# Designing an antibody Fv against tubulin-specific chaperone A

The target is tubulin-specific chaperone A from Pancrustacea: MADPRIKQLRIKTGILKRTYKEKISYEKEAEQIQEKIRKMQEEGQEVYYIKKQDQLLQETQNVIPDTQKRLNAAYHDLKTLVETETELEEAEEYLAAKAVIEESASHITA

The starting Fv, numbered sequentially along each chain: VH: QITLKESGPTLVKPTQTLTLTCTFSGFSLFASLVEISWIRQPPGKALEWLASIDHNGDTDNNPSLKSRLTVTKDTSKNQVVLTMTNMDPVDTATYYCARSDFRYGQGGLFKVWGQGTLVTVSS VL: DIQMTQSPSSLSTSVGDRVTITCRASQGILFKLAWYQQKPGKAPKLLIYAASKLASGVASRFSGSGSGTDFTFTISSLQPEDVATYFCQQYDAEPWTFGQGTKLEIK

Nothing here is measured in a lab: every structure and outcome is a computed prediction.

## The H2 and H3 loops and their VL partners

What does VH F102R do in CDR-H3? The design is predicted to bind more weakly. An aromatic ring gives way to a positive charge, but neither version is placed reliably on the target, so contacts offer no explanation.

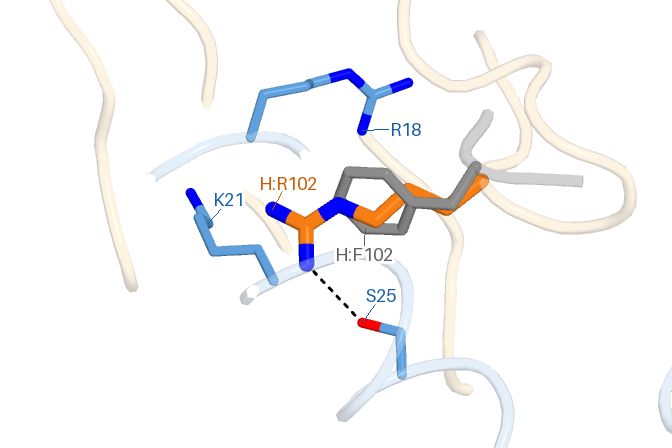
VH F102R, with the old side chain in gray, the new one in orange and target R18, K21 and S25 in blue. The close-ups each come from a single predicted structure, whose polar contacts are dashed; a bond that most other predictions lack is treated as absent in the text.

What about two tyrosines, VH D60Y in CDR-H2 and VL A93Y in CDR-L3? The pair comes out behind in the prediction. Both add bulk, though where it lands is uncertain.

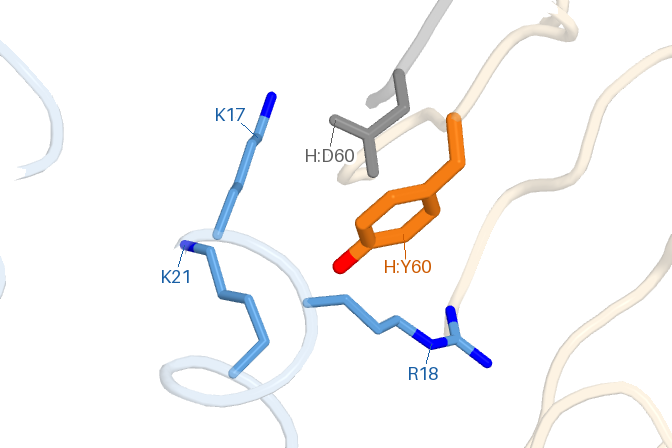
VH D60Y with target K17, R18 and K21.

How does VH F102R fare alongside VH R103K? This design is expected to be a weaker binder than the start. Lysine preserves the charge at VH 103, and there is still no dependable complex to interpret.

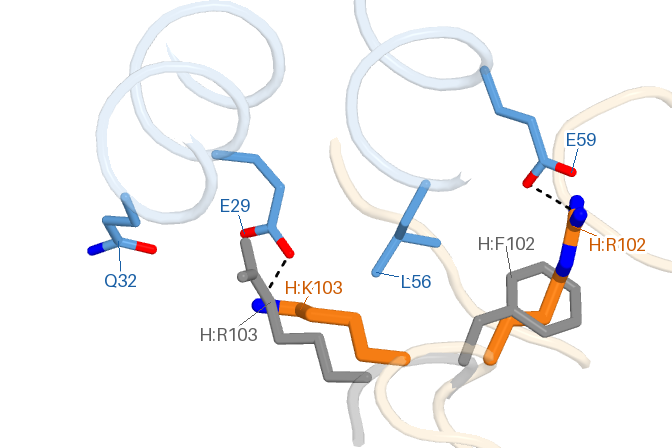
VH F102R and R103K with target E29, Q32, L56 and E59, the old binder overlaid on the new pose.

What if CDR-H2 takes an acid through VH H55E? The mutation is predicted to be damaging. The placement remains unresolved, and the starting Fv stays the parent sequence.

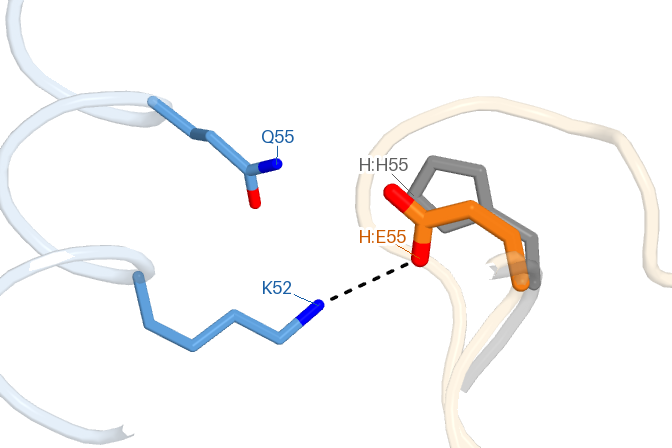
VH H55E with target K52 and Q55, the old binder overlaid on the new pose.

What happens with VH D60E and, in CDR-L1, VL F31D? The design is predicted to bind far more tightly and becomes the parent sequence. The Fv now has a defined position, where VH E60 forms a salt bridge with target K17 and VL D31 has no lasting target partner. Glutamate's extra reach may help, as may replacing the VL phenylalanine, but their effects cannot be separated.

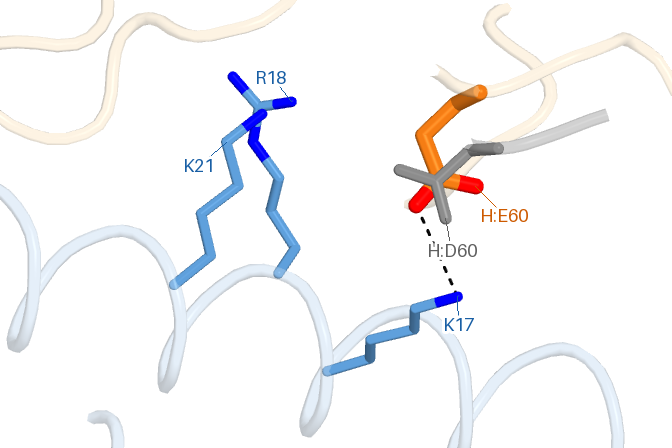
VH D60E with target K17, R18 and K21.

## CDR-L3 and target I15

Is there room for VH G108Q and VL A93M? Together they are predicted to bind far worse. In the parent sequence, VH G108 grazes target R18 and VL A93 rests against target I15. With the longer side chains, the Fv no longer docks reliably, perhaps because one or both crowd the interface.

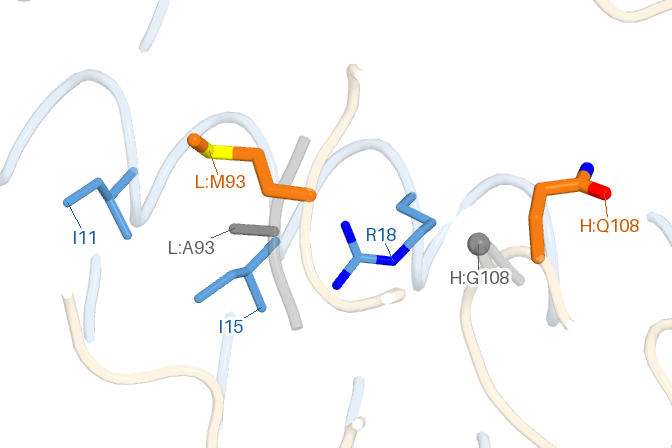
VL A93M and VH G108Q with target I11, I15 and R18.

And VL D92Y, one position over? It is predicted to be advantageous and is carried forward. The aspartate only brushes target I15, whereas tyrosine packs against it, and a ring plausibly suits that hydrophobic side chain better than a charge does.

The VH contacts shift too. VH R103 settles against target Y26, and VH Y104 and G105 gain backbone hydrogen bonds to target E22. Meanwhile, VH D54 stops packing against target K21, and VH F102 loosens its hold on target S25 and Y26.

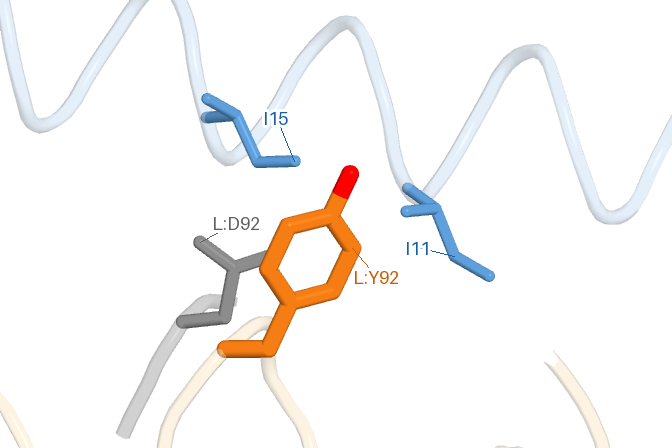
VL D92Y with target I11 and I15.

## The VH loops along the target helix

What comes of pairing VH N56D with VH F102S? The design is expected to be a stronger binder, and both mutations join the parent sequence. VH 56, previously without a steady partner, now makes a salt bridge with target K21. The phenylalanine merely skims target K21, E22 and Y26, while serine hydrogen-bonds to target R18. VH S32 also gains a hydrogen bond to target S25. Either mutation could suit this charged surface.

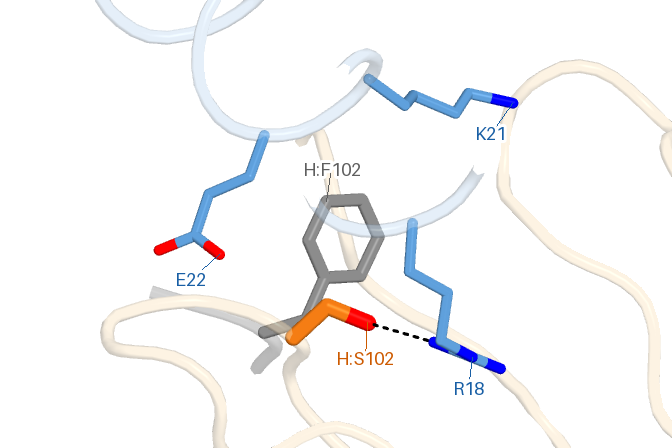
VH F102S with target R18, K21 and E22.

How does CDR-H1 respond to VH L33H? It comes out ahead in the prediction, so the histidine stays. Leucine lies against target K21, E22, S25 and Y26, yet histidine hardly reaches Y26. VH S32 trades its hydrogen bond for packing against target S25 and E29, and VH E35 approaches the similarly charged target E22. The salt bridges from VH E60 to target K17 and VH R103 to target E29 disappear. These contacts do not explain the gain.

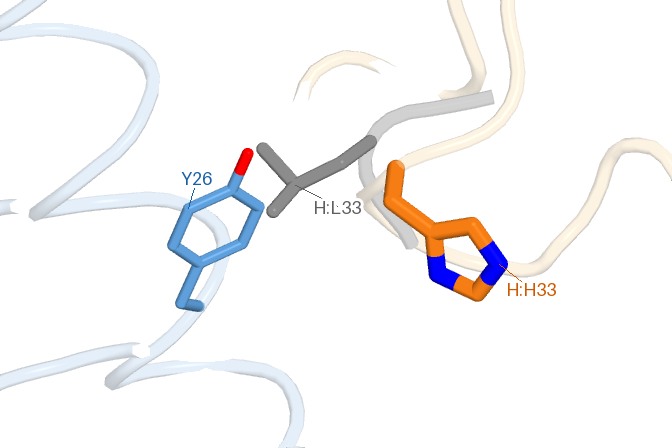
VH L33H with target Y26, the old binder overlaid on the new pose.

What do VH H55N and Y104G do together? They are predicted to weaken binding. VH 55 loses a faint contact with target S25. Glycine makes a backbone hydrogen bond to target E22 but gives up the tyrosine's packing against target V63 and D66. Losing the ring is a plausible cost, though it is not tested alone. In CDR-H1, H33 engages target Y26 and E29 as VH S32 withdraws from target S25 and E29.

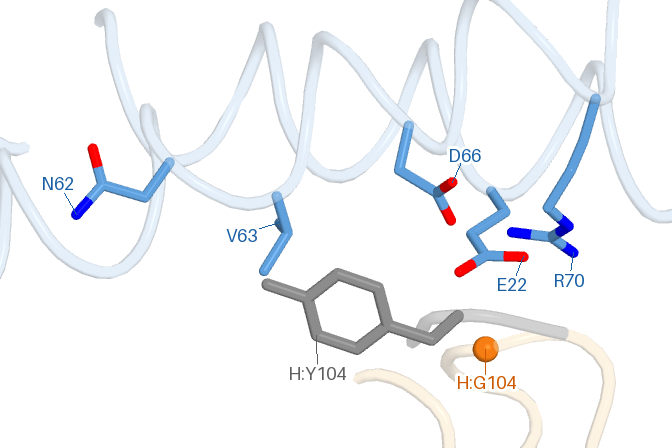
VH Y104G with target E22, N62, V63, D66 and R70.

What is the effect of VH S102D? The design is predicted to bind worse. In the current parent sequence, the serine sits against target E22 and makes backbone and side-chain hydrogen bonds with target Y26. Aspartate only grazes target R18, E22 and Y26, and VH R103 loses its backbone bond to that tyrosine. Repulsion from target E22 may contribute.

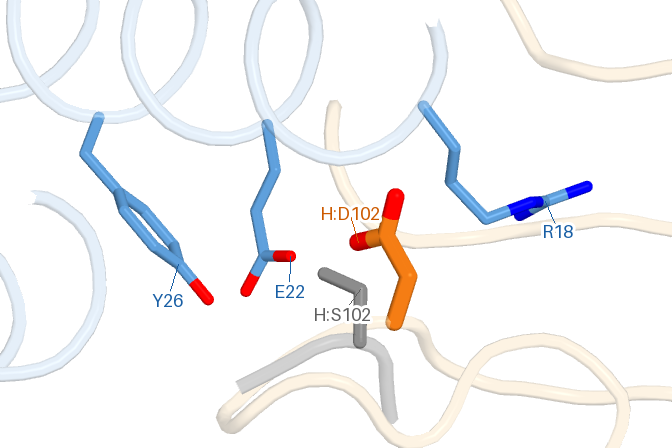
VH S102D with target R18, E22 and Y26.

## Polar contacts across VL and VH

What does VL Q27Y change in CDR-L1? It is predicted to be tolerated, with about the same binding, and is not kept. Glutamine hydrogen-bonds to target Q8, while tyrosine lies across target K7, Q8 and I11 and bonds to K12. Losses elsewhere may offset this, including VL D1's backbone bond to target K7 and VH D56's salt bridge to target K21.

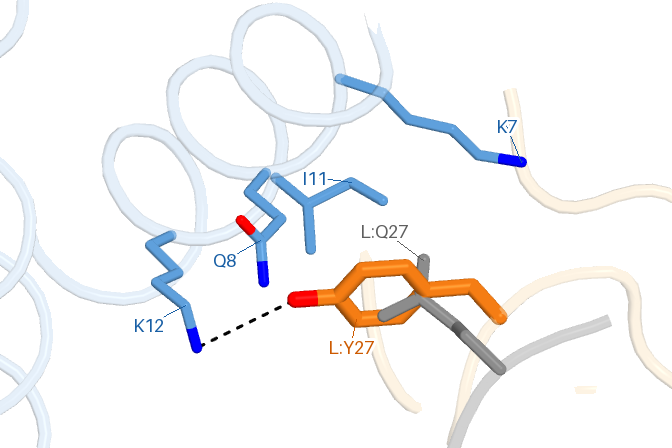
VL Q27Y with target K7, Q8, I11 and K12.

Where do VH H55E and S102N lead? This design comes out behind in the prediction. VH 55 remains in glancing contact with target S25. Asparagine bonds to target R18 in place of serine's contacts with E22 and Y26, and VH R103 loses its backbone bond to target Y26. VH H33 gains contacts and VH E60 regains target K17, so the picture is mixed and neither mutation can be singled out.

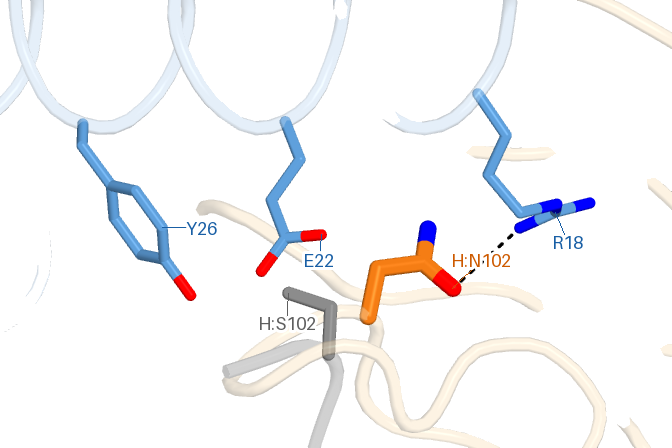
VH S102N with target R18, E22 and Y26.

How about two aspartates, VH H55D and VL E94D? The result is expected to be a weaker binder. The shorter VL acid keeps its salt bridge with target R18, while VH 55 drifts from target S25 and CDR-H1 contacts shift from VH S32 to H33. No single contact clearly accounts for the decline.

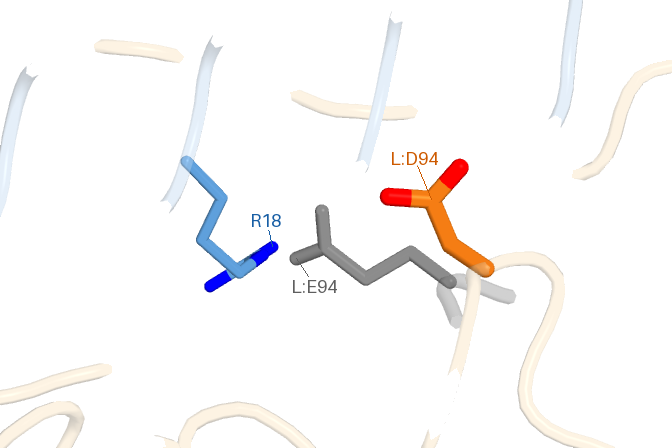
VL E94D with target R18.

What does VH S102R bring? Predicted binding is about unchanged, and the parent sequence keeps serine. Arginine stays against target E22, although both VH 102 and R103 lose their hydrogen bonds to target Y26. Those bonds therefore seem dispensable. Packing against target E22, which serine and arginine share but aspartate and asparagine lack, may matter more in this background.

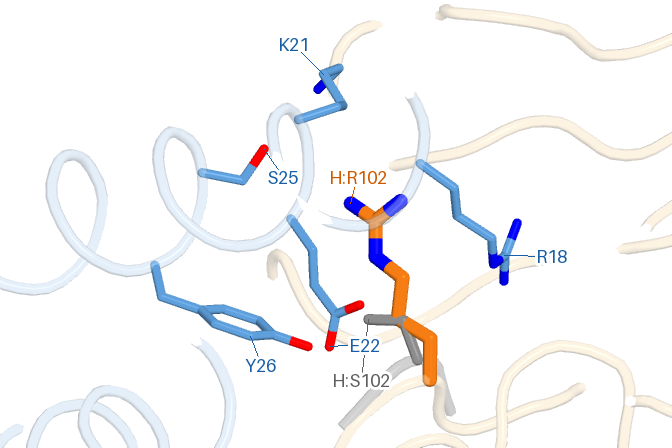
VH S102R with target R18, K21, E22, S25 and Y26.

What follows from removing two charges with VH R103I and VL E94Q? The design is predicted to bind more weakly. Isoleucine preserves arginine's backbone bond to target Y26 and its packing against Y26 and V63. Glutamine still touches target R18 but cannot form the salt bridge. That loss is a likely contributor, though the mutations come together and contacts again shift from VH S32 to H33.

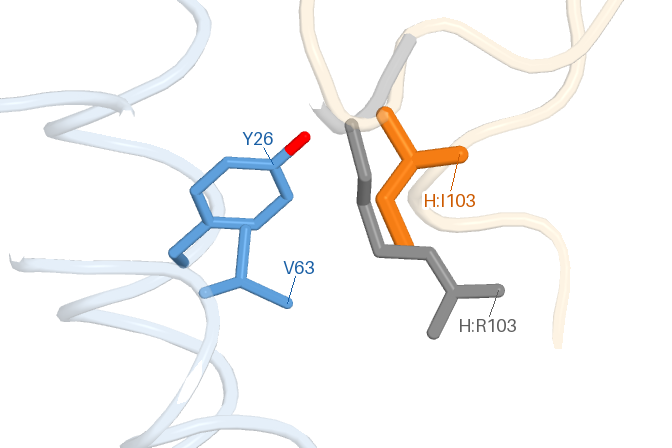
VH R103I with target Y26 and V63.

## The whole interface

The best design carries VH L33H, N56D, D60E and F102S with VL F31D and D92Y. It has a confidently modelled interface and is predicted to bind far better than the start.

Its sequence: VH: QITLKESGPTLVKPTQTLTLTCTFSGFSLFASHVEISWIRQPPGKALEWLASIDHDGDTENNPSLKSRLTVTKDTSKNQVVLTMTNMDPVDTATYYCARSDSRYGQGGLFKVWGQGTLVTVSS VL: DIQMTQSPSSLSTSVGDRVTITCRASQGILDKLAWYQQKPGKAPKLLIYAASKLASGVASRFSGSGSGTDFTFTISSLQPEDVATYFCQQYYAEPWTFGQGTKLEIK

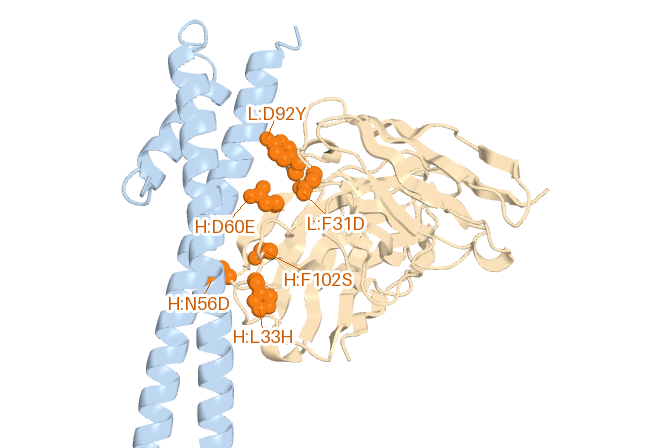
The whole complex, with the target in pale blue, the binder in pale orange and side chains that differ from the start as orange spheres.

Against this helical target, the predictions favor acids facing its basic residues: VH D54, D56 and D58 around target K21, and VH E35 and VL E94 at target R18, where VL W96 adds packing. They favor nonpolar surface at target I15, supplied by aromatic VL Y92 and small VL A93.

CDR-H3 appears to want a residue that fits against target E22, such as VH S102, followed by side chains like VH R103 and Y104 that cover target Y26, V63 and D66. Hydrogen bonds from VH S32 to target E29, VL Q27 to target Q8 and VL D1 to target K7 complete the interface. Histidine is favored over leucine at VH 33, for reasons that remain unclear.

The predictions disfavor aspartate at VH 102, and every design that replaces VH H55 falls behind. On the evidence of paired mutations only, they also argue against enlarging VH G108 and VL A93, removing the ring of VH Y104, and shortening or neutralizing VL E94.